# Fitting a helical minibinder to a putative pre-16S rRNA nuclease

This site on a putative pre-16S rRNA nuclease from the Terrabacteria group posed a mixed chemical problem. Its helices and loops placed greasy side chains beside amides and charges, so a binder had to cover nonpolar surface while paying for any water it stripped from polar groups. All the structures and binding effects described here were computed, and none was measured.

Target sequence: MKKYLGLDLGSKSLGLSISESGIIANSYKTLYFKNDDYFEASKIIADIMKKENFQVLVIGLPKHMNNDLGIRGEISIDFANKVKELVDVEVVLWDERTSTQAALKTMIGNNVSRKKQKTKKDELAAVIILQNYLDYKENNKNGWKSNYINNWRW

Starting binder, 63 residues: QTEEEREEIRADAEFYFLYYLYLRRLLRERKDLSPKDRASLRRQIREALREYRELAYELAASQ

In silico complex, binder last:
Amino acid sequence: MKKYLGLDLGSKSLGLSISESGIIANSYKTLYFKNDDYFEASKIIADIMKKENFQVLVIGLPKHMNNDLGIRGEISIDFANKVKELVDVEVVLWDERTSTQAALKTMIGNNVSRKKQKTKKDELAAVIILQNYLDYKENNKNGWKSNYINNWRW
Amino acid sequence: QTEEEREEIRADAEFYFLYYLYLRRLLRERKDLSPKDRASLRRQIREALREYRELAYELAASQ
């Protein structure tokens, strides 16, 4: 059974979620690092993955609705590569822009939040990212992909 | 300033209510959850609803 760490990567914050079952995601914690110091951030994540025995890191991949990979997306890709250099784990860059979960994540990102709610929102964004990935995996495993392929056949 | 705060509260309340509905749908649709995962999801549902109710109360009190 793989243990999953979900990540919403900010410019100075790491919103984290966890799934021990690989089925349901939960809030984990929010950590902070020096603004834009993604090398420090990658060491923090790698250390957590080693110490807590995580096998899979799922990182949200921000893209514009027109599929452009902006600066934030490039940062996320670089971050994933840095983590792979530090620890031998599976790293998934996850882009989910067309689901209910993506809409909820957009609502979090667009809200001006009070200071107390900011930490909770960062963790919830990470939960939504991880839960979306786990649901996709389960649907593809249990025939959702098969049903989709059957209905879409070329 | 106070209307800006009210707008923030309103937006947060909307988020938690929609998130609560999403989690309830997930609980209803996933028949294969272990007792531990089901309890976790029920806890997340209760927390989302509580956050919504607290924000809704705060908004009503600020009018």
């Amino acid at each position: 059974m793989k243990k999953y760490l979900g990540l919403d990567l900010g410019s100075k914050s790491l919103g984290l979620s966890i799934s021990e079952s690989g089925i349901i995601a939960n809030s984990y914690k929010t950590l902070y690092f020096k603004n834009d110091d993604y090398f420090e951030a990658s060491k923090i994540i790698a250390d957590i993955m080693k110490k807590e025995n995580f096998q899979v890191l799922v990182i949200g991949l921000p893209k514009h609705m027109n599929n452009d990979l902006g600066i934030r997306g490039e940062i996320s890709i670089d971050f994933a590569n840095k983590v792979k250099e530090l620890v031998d784990v599976e790293v998934v860059l996850w882009d989910e822009r067309t689901s209910t979960q993506a809409a909820l994540k957009t609502m979090i990102g667009n809200n001006v939040s009070r200071k107390k709610q900011k930490t909770k929102k960062d963790e919830l964004a990470a939960v939504i990212i991880l839960q979306n990935y786990l649901d996709y995996k389960e649907n593809n495993k249990n025939g959702w992909k098969s049903n989709y392929i059957n209905n879409w056949r070329w | 300033q106070t209307e800006e705060e009210r707008e923030e509260i309103r937006a947060d309340a909307e988020f938690y209510f929609l998130y609560y509905l999403y989690l309830r749908r997930l609980l209803r649709e996933r028949k294969d959850l272990s007792p531990k995962d089901r309890a976790s999801l029920r806890r997340q549902i209760r927390e989302a609803l509580r956050e919504y109710r607290e924000l809704a109360y705060e908004l009503a009190a600020s009018q």

In the starting model, the binder's first helix laid F15, Y16 and Y19 across a target patch that included L104, L124 and I128. Its connecting loop and second helix made mostly polar contacts. Each mutant was built on the running best, initially this starting design.

## Mutant 1: L18→F

For the L18→F mutant, the interface was predicted to bind about as well as before. This first-helix position rested against target M107 with either side chain, so the larger ring apparently found little more to cover. The starting design stayed.

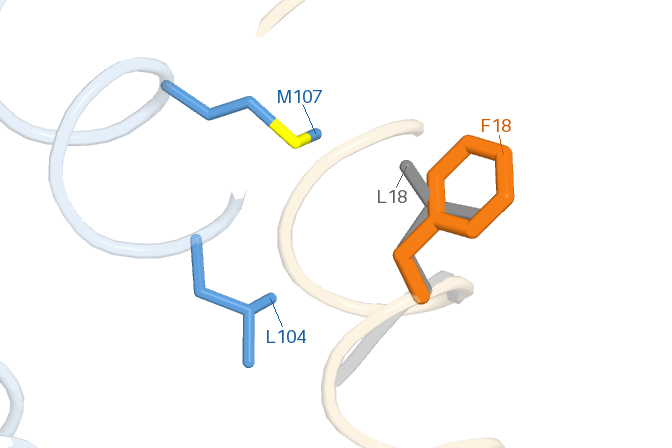
L18→F near target L104 and M107, with the old side chain gray, the new one orange and target residues blue. Each close-up shows one of several predicted models, with close polar atoms joined by dashes; the text goes by what most predictions agree on, which may be fewer bonds.

## Mutant 2: D12→G, Y16→P, L26→R, E51→K

Modeling suggested that these swaps loosened binding severely. Binder D12 and E51 had formed salt bridges with target K121 and K120, Y16 had hydrogen-bonded to target Q117, and L26 had touched target Q131. The mutant could not be placed reliably. Glycine and proline may have destabilized the first helix, but the charge changes were also suspects.

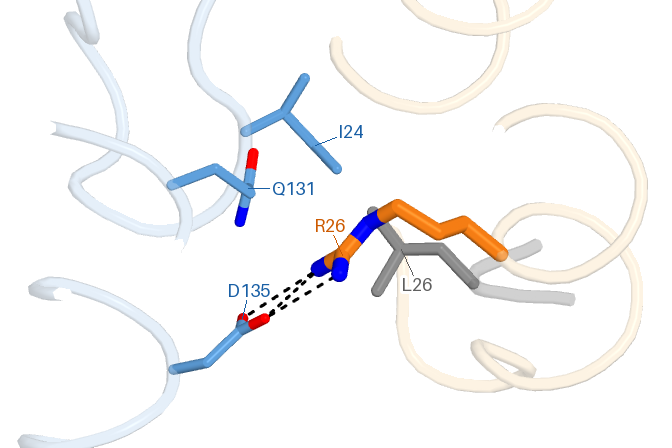
L26→R with target I24, Q131 and D135.

## Mutant 3: Y16→L, D37→F, Q44→V, E58→W

This mutant's predicted binding fell far below the running best. On the second helix, D37 had hydrogen-bonded to target S21, Q44 to target N26 and the A25 backbone, and E58 had paired with target R114. Hydrophobic replacements probably could not reproduce that network, and position 16 lost its ring too. No dependable bound structure emerged to check this.

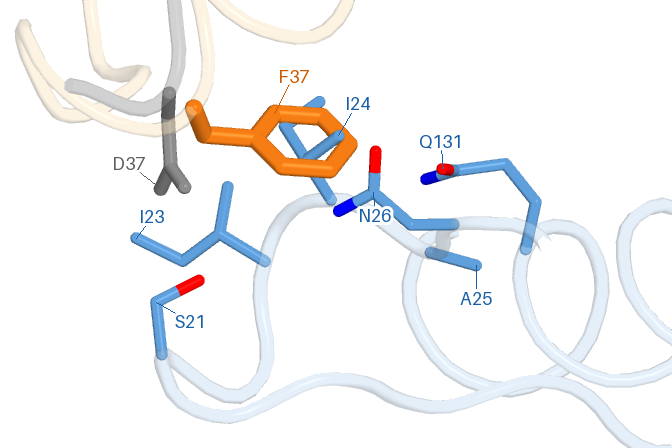
D37→F laid onto the earlier design's pose, near target S21, I24 and N26.

## Mutant 4: A11→S, E14→I, D32→K, S40→N

In this model, these swaps appeared to leave the binder no better or worse at binding. Binder S11 stayed peripheral, I14 still met target M107, and K32 removed a like-charge approach to target E138. Binder N40 touched target N26, but both it and Q44 lacked the earlier hydrogen bonds to that residue. Small gains and losses may have canceled, and none of the swaps was kept.

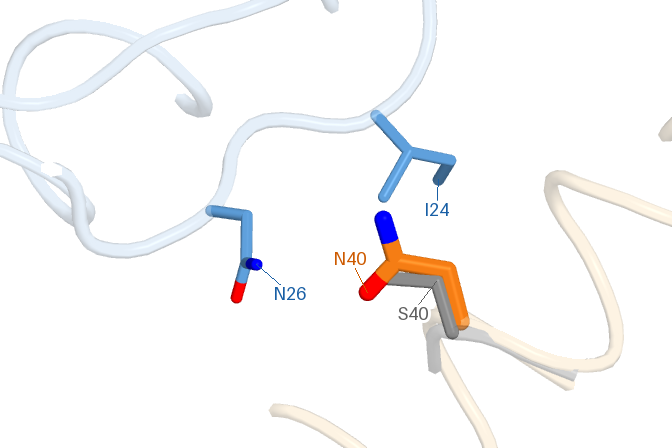
S40→N beside target I24 and N26.

## Mutant 5: Y19→F, Y22→F

With Y19→F and Y22→F, the interface was predicted to bind better. On the first helix, F19 retained target L104, L124 and I128. Binder F22 gave up a hydrogen bond to target Q101 but still lay against it and L104, and now reached target Q131. Burying a hydroxyl costs hydration, so plain rings plausibly suited this largely nonpolar patch, though either swap could have been responsible. Both entered the running best.

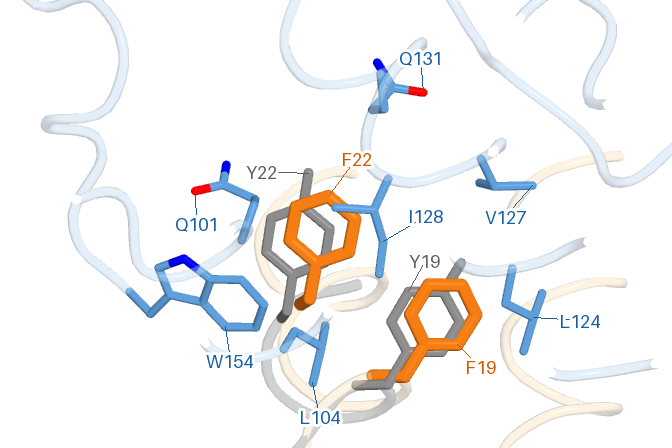
Y19→F and Y22→F among target Q101, L104, L124, I128 and Q131.

## Mutant 6: R30→Y

The modeled complex suggested that R30→Y tightened binding. The binder's loop arginine had formed a salt bridge with target D135 and touched E138. Tyrosine hydrogen-bonded to D135 instead, kept E138, and added target I23 and W144. It seemed to serve both chemistries here, offering a hydroxyl to the acid and a ring to the nonpolar neighbors. The swap was carried forward.

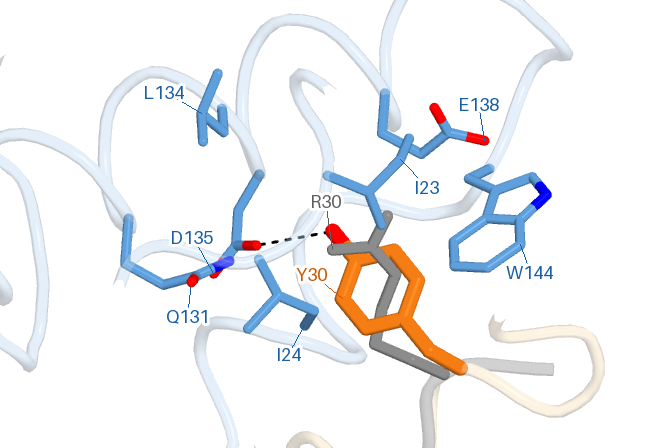
R30→Y with target I23, D135, E138 and W144.

## Mutant 7: Y30→E, R43→D

In predicted binding, this pair badly underperformed the running best. Binder E30 lost the ring's contacts and put a negative charge near target D135, a likely source of repulsion. Binder R43 had only grazed target N26, and D43 had no stable partner, so position 30 offered the clearer explanation.

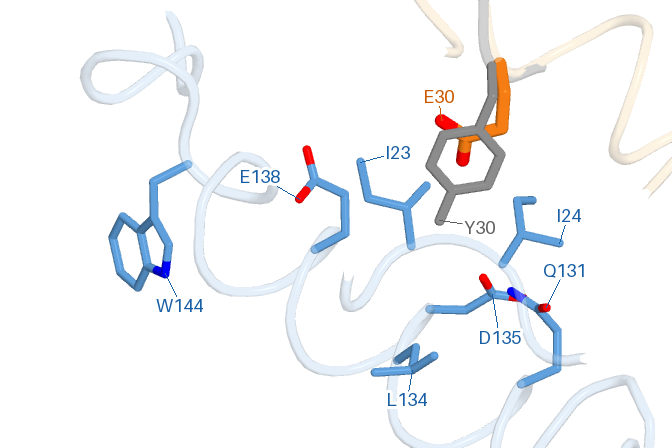
Y30→E near target I23, D135 and E138.

## Mutant 8: F15→L, F22→L, E29→T, L41→E

The model made this mutant look far worse at binding, and gave it no trustworthy placement. Binder F15 had nestled among target L104, M107, I108, K121, L124 and I128, while F22 had met target L104, Q131 and W152. Leucines may have underfilled those spaces. L41→E also charged a position facing target I24, and E29→T shortened one touching target W144.

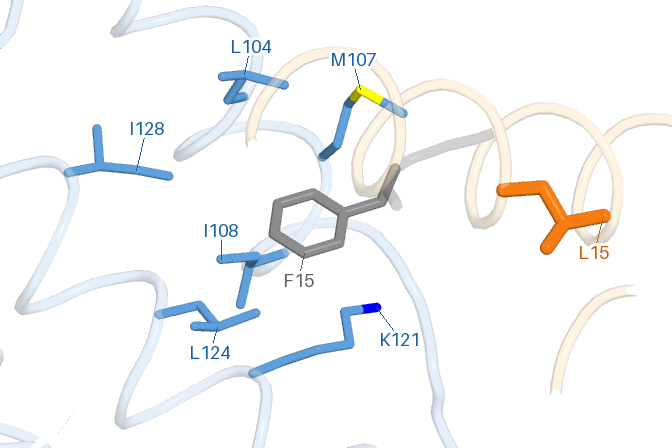
F15→L laid onto the earlier design's pose, among target L104, M107, I108 and L124.

## Mutant 9: F15→I, F22→M, L33→F, D37→Q

For this mutant, the interface was predicted to bind much worse, and its geometry was uncertain. The same two binder rings were lost, which again hinted that aliphatic side chains were poor substitutes. However, binder L33 and D37 had both leaned on target I24, and enlarging them could also have spoiled the fit.

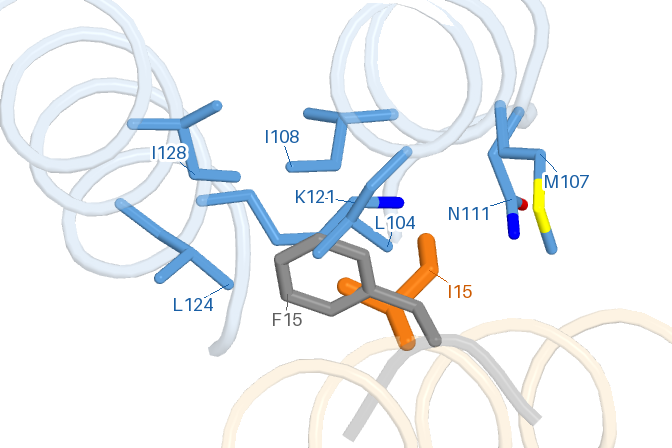
F15→I with target L104, M107, I108 and L124.

## Mutant 10: D12→H, R25→H, Y30→L, E51→S

The modeled complex pointed to much looser binding with these swaps. Binder H12 hydrogen-bonded to target Q117 but lost aspartate's links to target K121 and S113. Binder L30 merely brushed target I24, and position 51 remained marginal. Binder H25 found target Y148 and W152 in place of N151, apparently too little to repay the losses at 12 and 30.

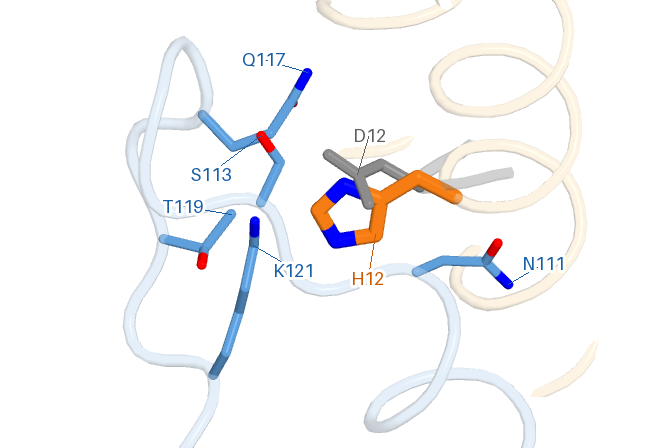
D12→H near target S113, Q117 and K121.

## Mutant 11: Y30→E, D37→L

This mutant's computed binding trailed the running best by a wide margin. Binder E30 again faced the like charge of target D135. Binder L37 touched target S21 but could not hydrogen-bond to it, and neighboring K36 lost its salt bridge with target E20. Both swaps plausibly contributed.

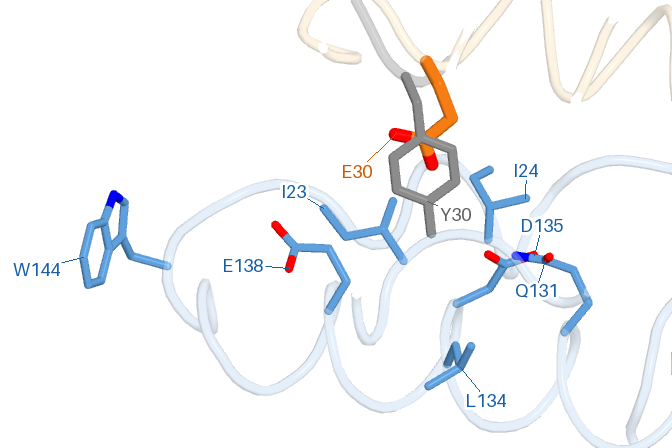
Y30→E beside target D135, E138 and W144.

## Mutant 12: Y16→Q, R25→Y, D37→I, S40→L

In this model, these swaps appeared to leave the binder far worse at binding. The original side chains had hydrogen-bonded to target Q117, the N151 backbone, S21 and N26, respectively. Isoleucine and leucine could not supply the last two bonds, but without a credible bound structure the cause remained unresolved.

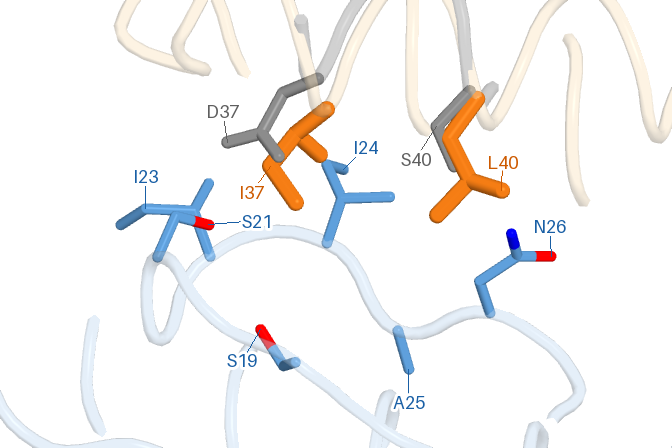
D37→I and S40→L laid onto the earlier design's pose, near target S21, I24 and N26.

## Mutant 13: A11→S, F19→Y, L26→S, Q44→H

With these swaps, the interface was predicted to bind far worse. Binder Y19 returned a hydroxyl to the nonpolar patch, touching target L104 rather than V127, and S26 scarcely reached target Q131. Binder S11 and H44 gained hydrogen bonds to target N111 and N26, while the bond to the target A25 backbone disappeared. The new polar contacts seemingly did not offset the poorer packing.

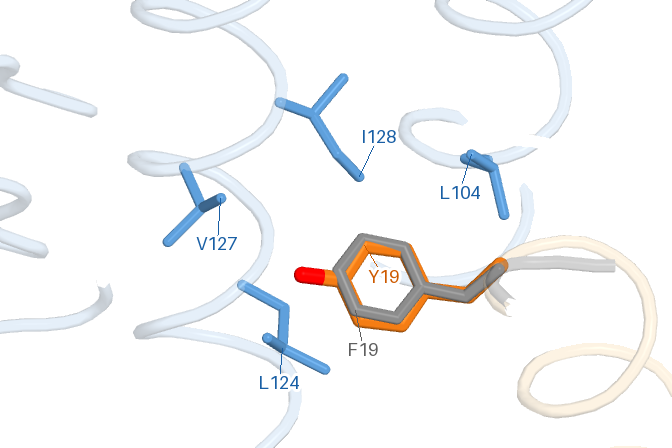
F19→Y among target L104, L124, V127 and I128.

## Mutant 14: Y16→F, L26→V, E29→R, E51→D

The modeled complex suggested that this set tightened binding. Binder F16 lost its hydrogen bond to target Q117 but kept contact with Q117 and L124 and added K120 and K121, probably using the lysines' hydrocarbon stems. Binder R29 formed a salt bridge with target D135, where glutamate had touched target W144. Binder V26 still met target Q131, and D51 hardly reached target K120. Positions 16 and 29 offered plausible explanations, though neither was tested alone. All four swaps joined the running best.

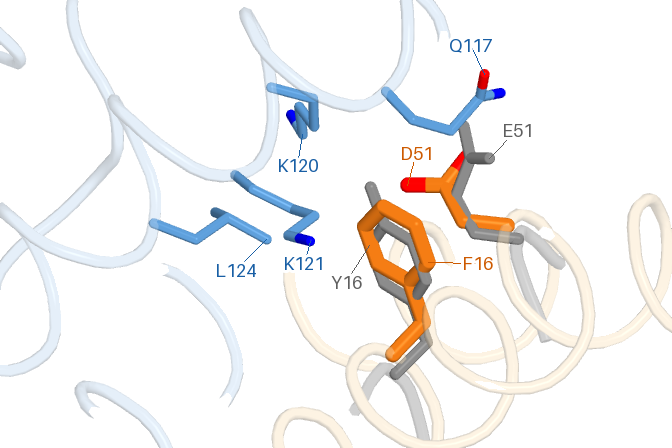
Y16→F and E51→D with target Q117, K120, K121 and L124.

## Mutant 15: E8→Y

The E8→Y mutant's predicted binding paralleled the running best. Early in the first helix, either side chain lay against target V112, so the ring gained no new partner. Elsewhere, binder R29 added a hydrogen bond to target N139, while I9 lost target R114. E8 was retained.

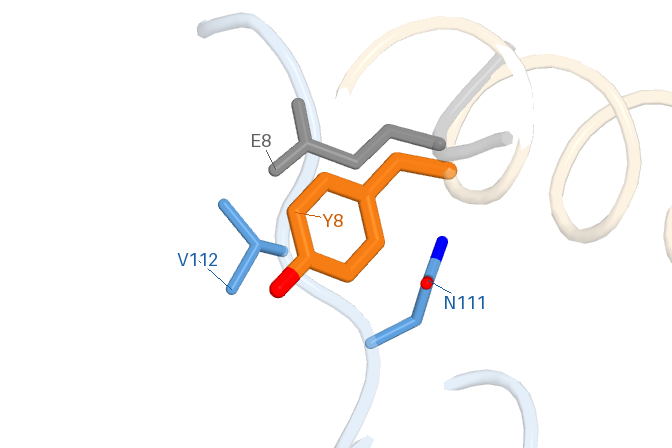
E8→Y beside target N111 and V112.

## Mutant 16: F16→S, D37→I

In this model, F16→S with D37→I appeared to weaken binding. Serine held none of the ring's contacts with target Q117, K120, K121 and L124. Binder I37 still touched target S21 and I24, but the S21 hydrogen bond vanished, as did the bridge from binder K36 to target E20. Either swap could have explained the decline.

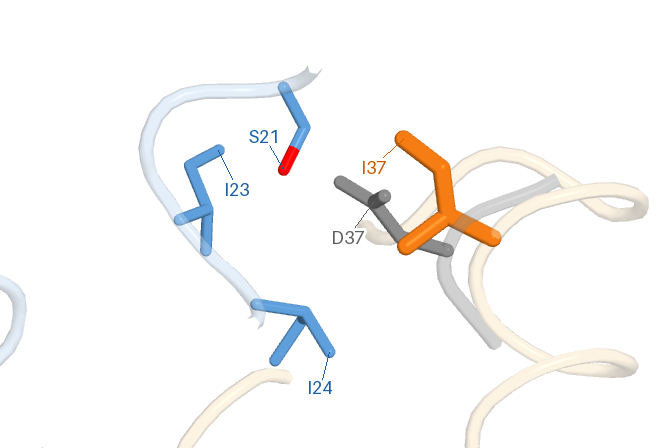
D37→I near target S21, I23 and I24.

## Mutant 17: F16→M, D37→Y, R43→Y, L55→S

For this mutant, the interface was predicted to bind far worse. The binder shifted, and none of the new side chains kept a stable contact. Gone were binder F16's packing, D37's bond to target S21 and L55's contact with target Q117, while R43 had been marginal already. The movement made it impossible to single out one swap.

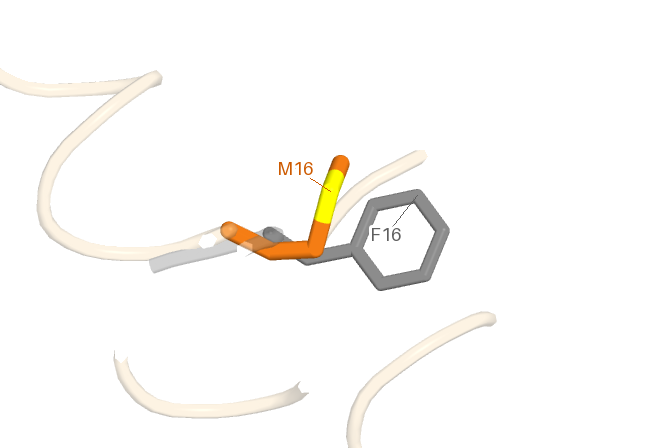
F16→M, with the old binder laid onto the new pose.

## What this target wants from a binder

The overall best was mutant 14, predicted to bind far better than the start. It carried Y16→F, Y19→F, Y22→F, L26→V, E29→R, R30→Y and E51→D.

Final sequence: QTEEEREEIRADAEFFFLFYLFLRRVLRRYKDLSPKDRASLRRQIREALRDYRELAYELAASQ

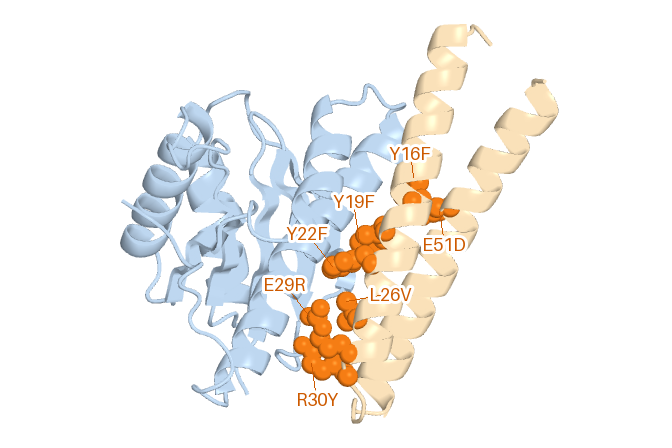
The final complex, with the target pale blue, the binder pale orange and side chains that differ from the start as orange spheres.

The predictions favored phenylalanines at binder positions 15, 16, 19 and 22, covering the target's helical surface around L104, L124 and I128. Near target D135, they favored tyrosine at 30, the only gain isolated by a single swap, with arginine at 29 as a plausible partner.

Around that core, the favored designs kept matched polar pairs: binder D12 with target K121, K36 with target E20, D37 with target S21, and S40 and Q44 with target N26 and A25. Larger rings at binder positions 8 and 18 brought no predicted benefit.

The evidence on what to avoid came from combined swaps, so it was less specific. It argued against an acid at binder position 30, nonaromatic replacements at 15, 16 or 22, and hydrophobic side chains in place of the second helix's polar contacts, especially D37.